The binder covers a mostly helical patch on a bacterial DUF2267 domain-containing protein, where acidic side chains lie alongside a methionine, two arginines and a glutamine near the chain's end. The binder is a 113-residue nanobody, numbered sequentially rather than by an antibody scheme.

Target sequence: MPVPAEYQRASDQFYDYLVDARDTAGFWSTHVTYTMTQGVFQVFRRRLSTKDAIAFAHVLPICLRALFVSDWDVDEEKKPFASLEEMTEEVKLLRNDHNFSTKTAIRDVAKALRRHVDEEAFDNLLAQLPEGAMEFWQS

Starting nanobody: DVQLQASGGGSVQAGGSLRLSCVASQNISIFNILGWYRQVPGSQRERVALIFRGKTYYAGSVEGRFTISRDNAKNSIYLQMNNLKPEDSAVYYCRASGYTPYWGQGTQVTVSS

This is the structural model for those sequences.
């Protein structure tokens, strides 16, 4: 009986994503990239109903799915989608660490993440989400 | 700075057809999202049709009746609207987006019964 390959490779796939996103963003460590990814997910998640957020989580690799739902206050104040510049600024505010100053966080995470998902499934899901979701992940 | 000029609106009877055009002042191949939206007074602008990363997406109310297309050589985006219904009456806006969204001025479509 086959062992589910997705679960067997989950941590290696997560590390591959983190290295890819680190190099995309020009960062020095995967720890910095981990917190940047977490911030991007938190900013995006605020724009979604719980139903839509769960639907989005389904298209993520296992460890990124876990990161997407971690520390989730489902009663948090929801926000409308804004410009990429405004939402990137929100990411920077959540990452209030002097060593994490990037003005392109959402773009960098989107570029890296797309290399680690089924892009067709990802784009089809985004087309079903509220207006703004496609723009958020357009890279 | 990108300018979009929408045209092709007008009045038609229910069941009729119209073709909307949107001409961009720059090469449209640089945009990630091309689309048509519509707005009825007092309502939010709603998405009608998109081209996103080489695929087309439609609102359920227009699927099978409307077709979005592009012509990169003419810097143009089109919306072919067939079997029009009174509820399709709205101002139609074209859109082209990279990091900054650009909108056309809108073209009125009126469908009478």

All structures and outcomes here are computed predictions about the interface, not measurements. Each step makes one substitution in the parent sequence, meaning the best nanobody so far.

Problem: R95L replaces a CDR3 arginine that forms salt bridges with target Glu131 and Glu135. Does the variant bind more tightly or more loosely than the parent sequence?

Solution: Far more loosely, by prediction. No reliable bound arrangement emerges, probably because leucine cannot pair with either carboxylate.

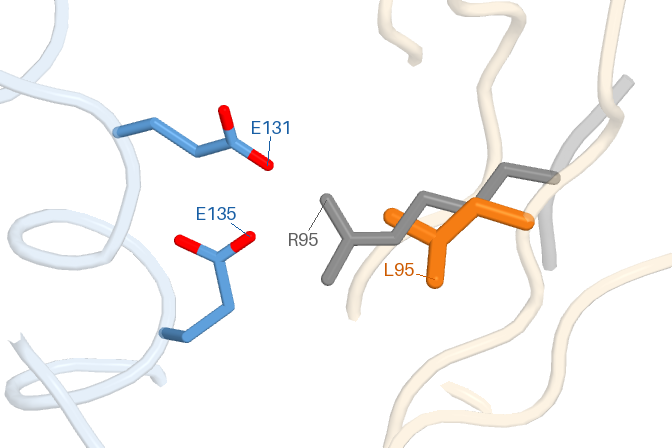
R95L is shown with target Glu131 and Glu135, with the old side chain gray, the new one orange and target residues blue. Here and below, any dashes link polar atoms that lie close in one sampled model; the text goes by what most predictions agree on, which may be fewer bonds.

Problem: R53L changes a CDR2 arginine that pairs with target Glu119 and Asp123 while lying against the like-charged Arg114. Which way does affinity shift?

Solution: Predicted affinity drops sharply, and the nanobody's placement becomes uncertain. The two salt bridges seem to outweigh any repulsion from Arg114.

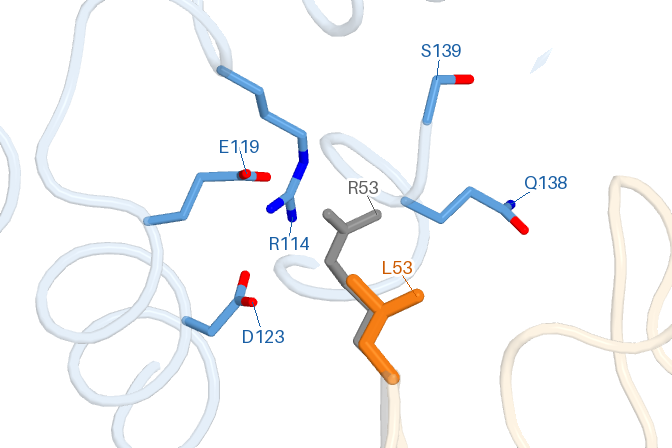
R53L is shown with target Arg114, Glu119 and Asp123.

Problem: F52L removes a CDR2 ring that rests against target Asp123, Met134 and Gln138. Does recognition improve?

Solution: No, modelled recognition is much worse, with no dependable docking. Leucine is also hydrophobic, but probably cannot cover this surface as a flat ring does.

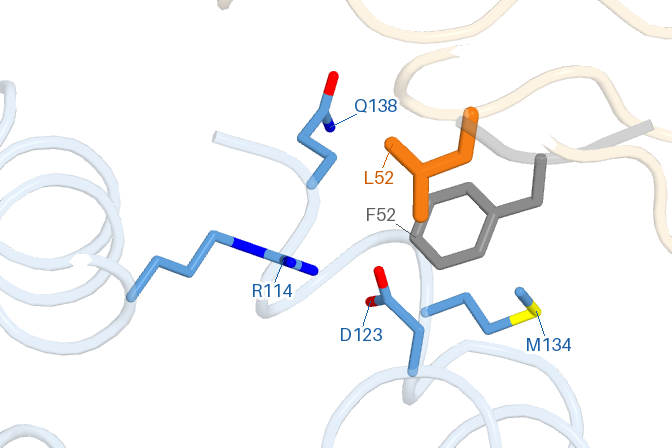
F52L is shown with target Asp123, Met134 and Gln138.

Problem: Y57F alters a CDR2 tyrosine that hydrogen-bonds to target Asn124 and touches both it and Ala127. How does the variant compare?

Solution: It closely matches the parent sequence in predicted affinity and is not adopted. Phenylalanine keeps the packing without the hydrogen bond, suggesting that the hydroxyl adds little.

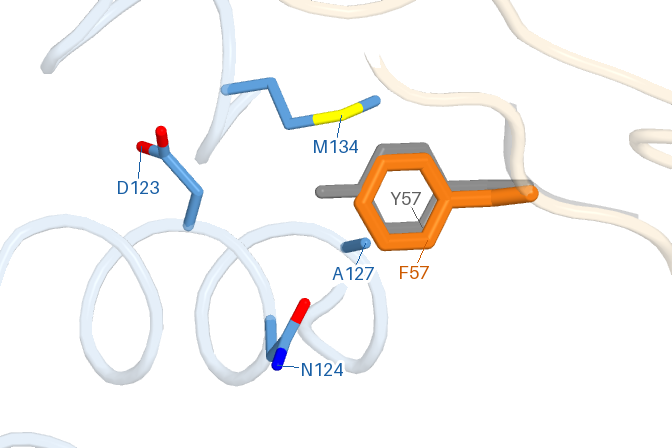
Y57F is shown with target Asn124 and Ala127.

Problem: S97L enlarges a CDR3 serine that only grazes target Gln138. Is binding tighter or looser?

Solution: It is predicted to be looser, so serine stays. Leucine lies against target Glu135, where a nonpolar group may displace water from the carboxylate without offering it a partner.

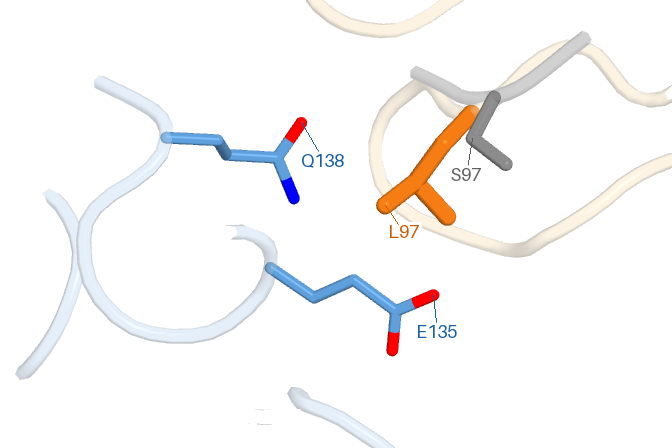
S97L is shown with target Glu135 and Gln138.

Problem: I33V trims one carbon from a CDR1 isoleucine in contact with target Met134 and Glu135. In which direction does affinity move?

Solution: Computed affinity rises, and I33V joins the parent sequence. Valine keeps both contacts, while binder Ser97 gains a hydrogen bond to target Glu135. The smaller side chain may give that pair room to meet.

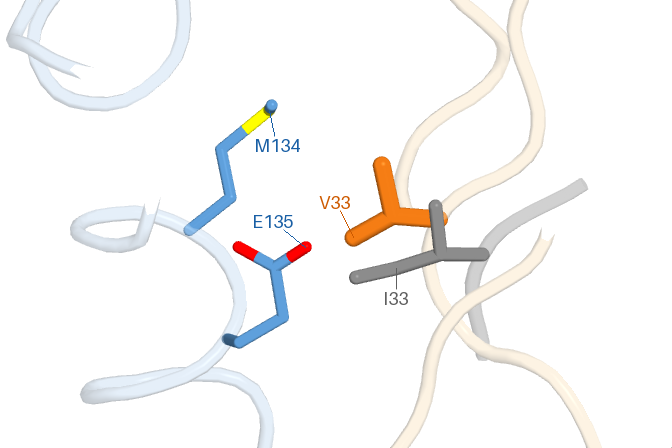
I33V is shown with target Met134 and Glu135.

Problem: Y57D puts aspartate in place of the CDR2 tyrosine that covers target Asn124 and Ala127 and hydrogen-bonds to the former. Is the target recognized better?

Solution: No, predicted recognition is far worse, and no convincing complex forms. Since phenylalanine is tolerated, the likely causes are loss of the ring, a negative charge near an acidic surface, or both.

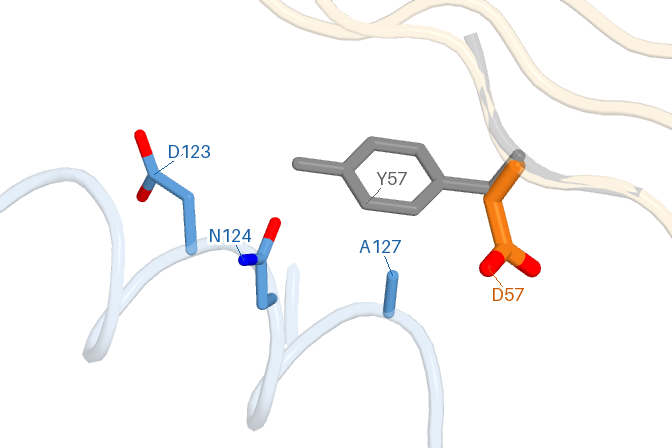
Y57D is shown with target Asp123, Asn124 and Ala127.

Problem: N32S shortens a CDR1 asparagine that touches and hydrogen-bonds to target Gln138. How does this step measure up?

Solution: The variant outperforms the parent sequence in predicted affinity and replaces it. Serine keeps both interactions, while binder Phe52 loses a contact with target Leu126. These contacts do not explain the gain.

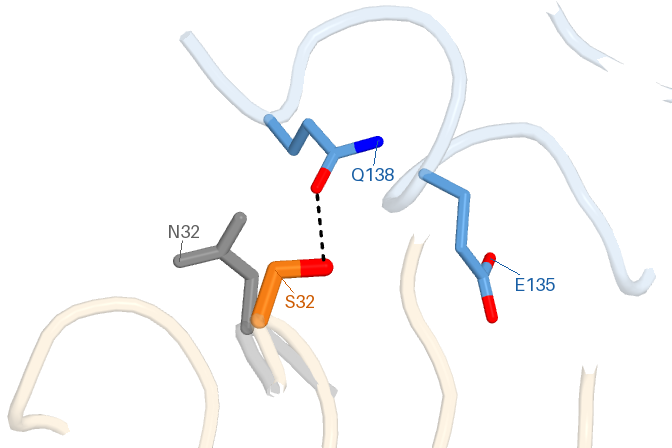
N32S is shown with target Glu135 and Gln138.

Problem: Y99E replaces a CDR3 tyrosine that now rests on target Leu84. Does the nanobody hold on more tightly or more loosely?

Solution: More tightly, by prediction, and the substitution is carried forward. Glutamate still touches Leu84 and adds a salt bridge to target Arg107, the likely source of the gain. Even a largely acidic surface can offer a site for a negative charge.

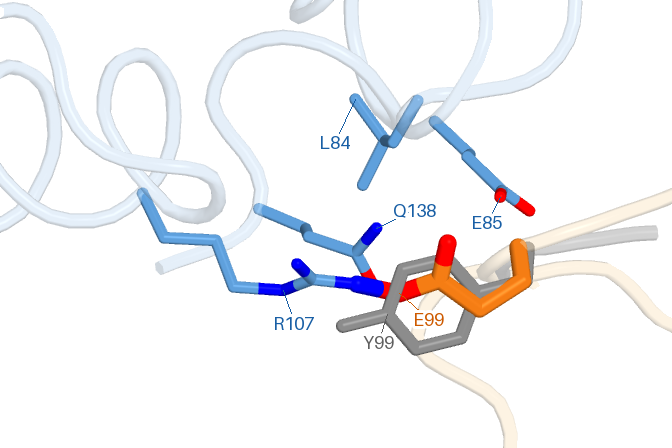
Y99E is shown with target Leu84 and Arg107.

Problem: F52L returns in the updated parent sequence, where the CDR2 ring still meets target Asp123, Met134 and Gln138. Which way does affinity go?

Solution: Expected affinity falls steeply, again without a trustworthy placement. The substitutions adopted elsewhere apparently cannot compensate for the ring.

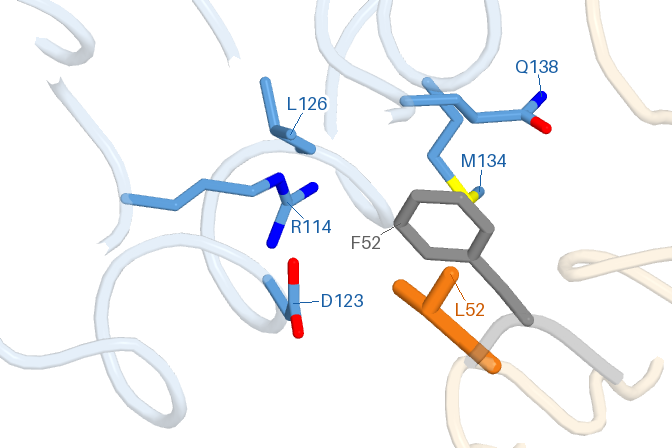
F52L is shown with target Asp123, Leu126, Met134 and Gln138.

Problem: S32R puts arginine where a CDR1 serine touches and hydrogen-bonds to target Gln138. Does this improve recognition?

Solution: No, computed recognition worsens greatly. Arginine touches Gln138 without the hydrogen bond, and the binder's framework Arg47 loses its salt bridge to target Glu131. The added bulk may shift the whole nanobody.

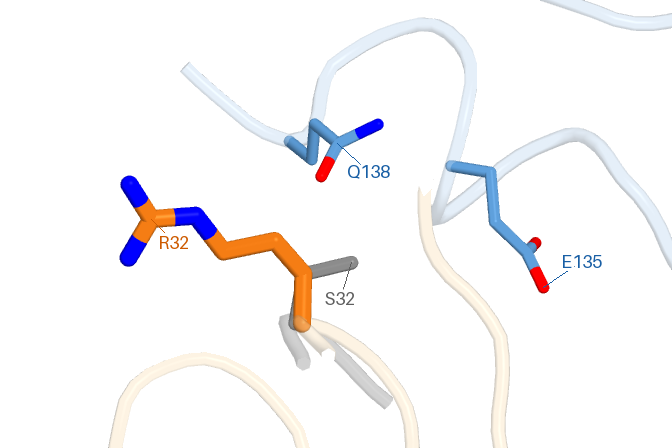
S32R is shown with target Glu135 and Gln138.

Problem: E99D shortens the CDR3 glutamate that contacts target Leu84 and pairs with Arg107. How does it compare with the parent sequence?

Solution: Predicted affinity is about equal, and glutamate stays. Aspartate gives up both contacts and hydrogen-bonds to target Gln138, which loses its bond to the backbone of binder Gly98. The new bond may offset some losses, and the Arg107 bridge appears dispensable.

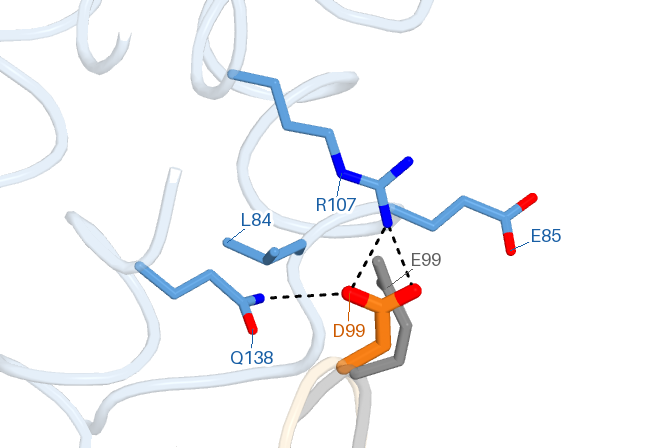
E99D is shown with target Leu84, Arg107 and Gln138.

Problem: K55R exchanges a CDR2 lysine that pairs with target Glu120 and hydrogen-bonds to Asn124. Does binding tighten or loosen?

Solution: Neither; modelled binding is about the same, and lysine remains. Arginine lies against Glu120 and keeps the salt bridge, while binder Tyr57 takes over hydrogen bonding to Asn124. Either positive side chain seems adequate.

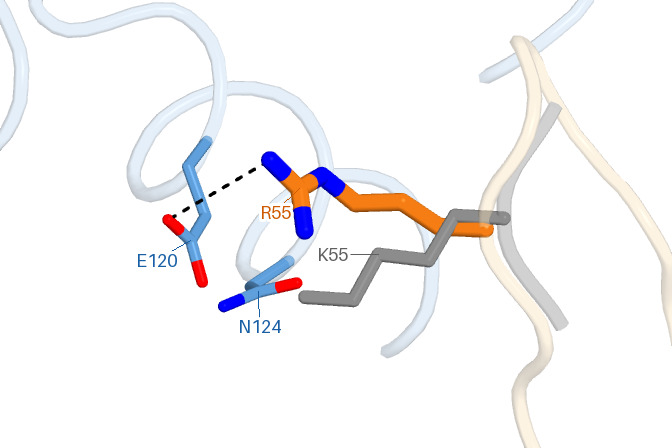
K55R is shown with target Glu120 and Asn124.

Problem: F52W enlarges the CDR2 ring seated against target Asp123, Met134 and Gln138. Where does affinity move?

Solution: Far downward, by prediction. Tryptophan touches target Asp123, Leu126 and Met134 and hydrogen-bonds to Gln138, but binder Ser32 and Gly98 both lose their bonds to that glutamine. The larger ring probably disrupts more than it adds.

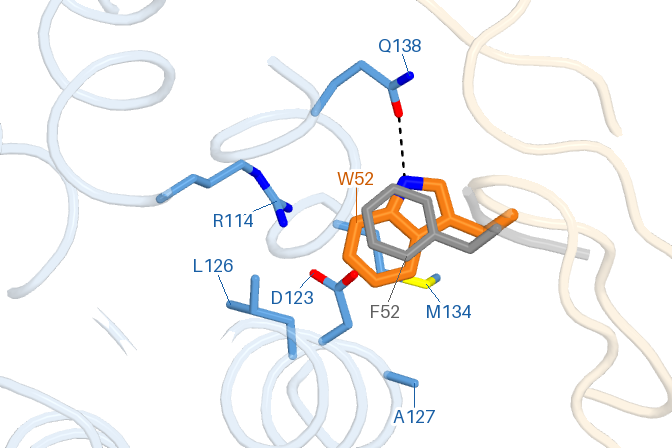
F52W is shown with target Asp123, Leu126, Met134 and Gln138.

Problem: F52V puts a small, branched side chain where that phenylalanine meets target Asp123, Met134 and Gln138. Does recognition benefit?

Solution: No, predicted recognition is much poorer, and the binding geometry is unresolved. Taken with leucine and tryptophan, this suggests a site suited to phenylalanine's particular size and shape.

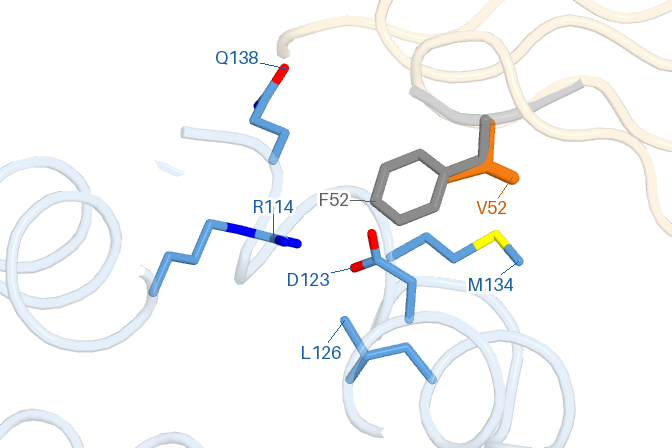
F52V is shown with target Asp123, Met134 and Gln138.

Problem: S97G removes the CDR3 side chain that now touches and hydrogen-bonds to target Glu135. How does the variant fare?

Solution: Its predicted affinity falls far short of the parent sequence's, with no clear docking position. Glycine lacks the hydroxyl and may also make the loop too flexible.

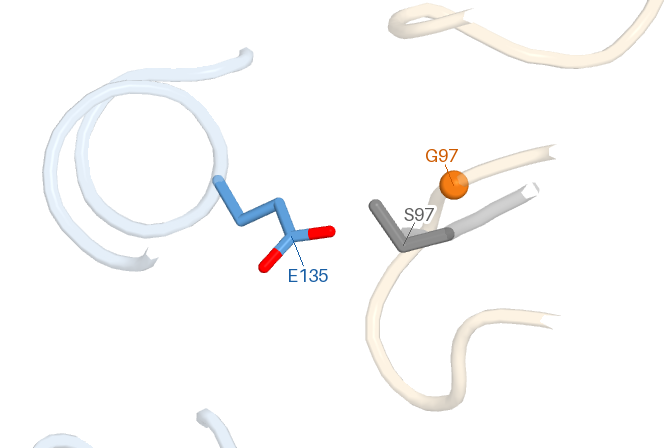
S97G is shown with target Glu135.

Problem: S97R gives a positive charge to the same position, where serine contacts and hydrogen-bonds to target Glu135. Is the result tighter or looser binding?

Solution: Much looser, as modelled. Arginine touches Glu135 and forms a salt bridge with it, but binder Gly98 loses its bond to target Gln138, and binder Glu99 loses contact with target Leu84. Accommodating the long side chain probably displaces the loop.

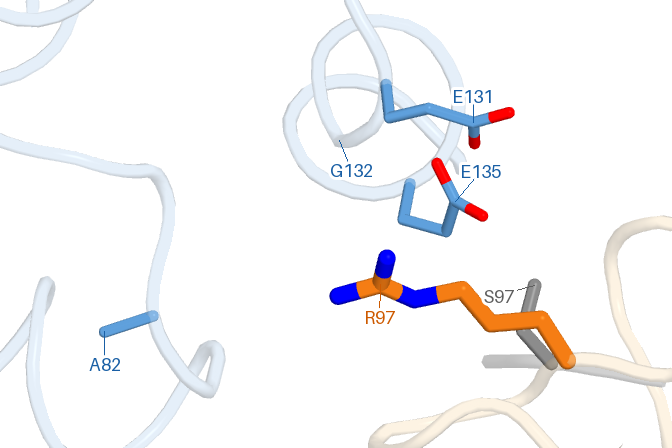
S97R is shown with target Glu131 and Glu135.

The best design overall is N32S+I33V+Y99E, which has a confidently modelled interface and is predicted to bind far better than the starting nanobody.

Final sequence: DVQLQASGGGSVQAGGSLRLSCVASQNISIFSVLGWYRQVPGSQRERVALIFRGKTYYAGSVEGRFTISRDNAKNSIYLQMNNLKPEDSAVYYCRASGETPYWGQGTQVTVSS

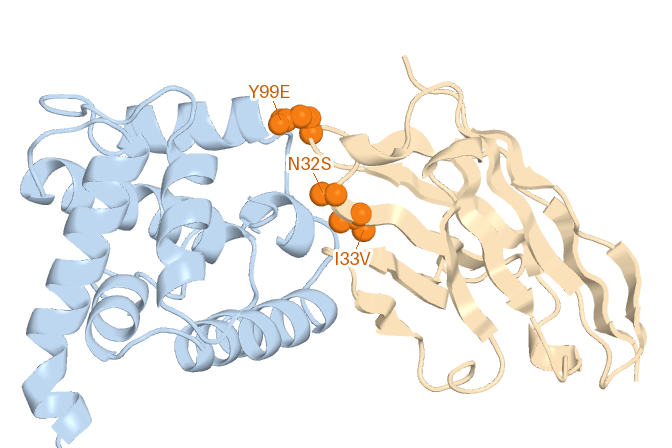
The whole final complex shows the target in pale blue and the binder in pale orange, with the side chains of N32S+I33V+Y99E as orange spheres.

The predictions favor a binder that meets this target's acids with positive charges: Arg53 facing target Glu119 and Asp123, Arg95 facing Glu131 and Glu135, and lysine or arginine at 55 facing Glu120. Packing is best served by phenylalanine at 52 and tyrosine or phenylalanine at 57. Position 99, near target Arg107, prefers an acid to tyrosine.

Around target Glu135 and Gln138, the predictions favor small binder side chains: serine at 32 and 97 for hydrogen bonding, and valine at 33 for packing. They disfavor leucine at 53 or 95, resizing 52, aspartate at 57, glycine at 97, and bulk at 32 or 97, even when it brings a new salt bridge.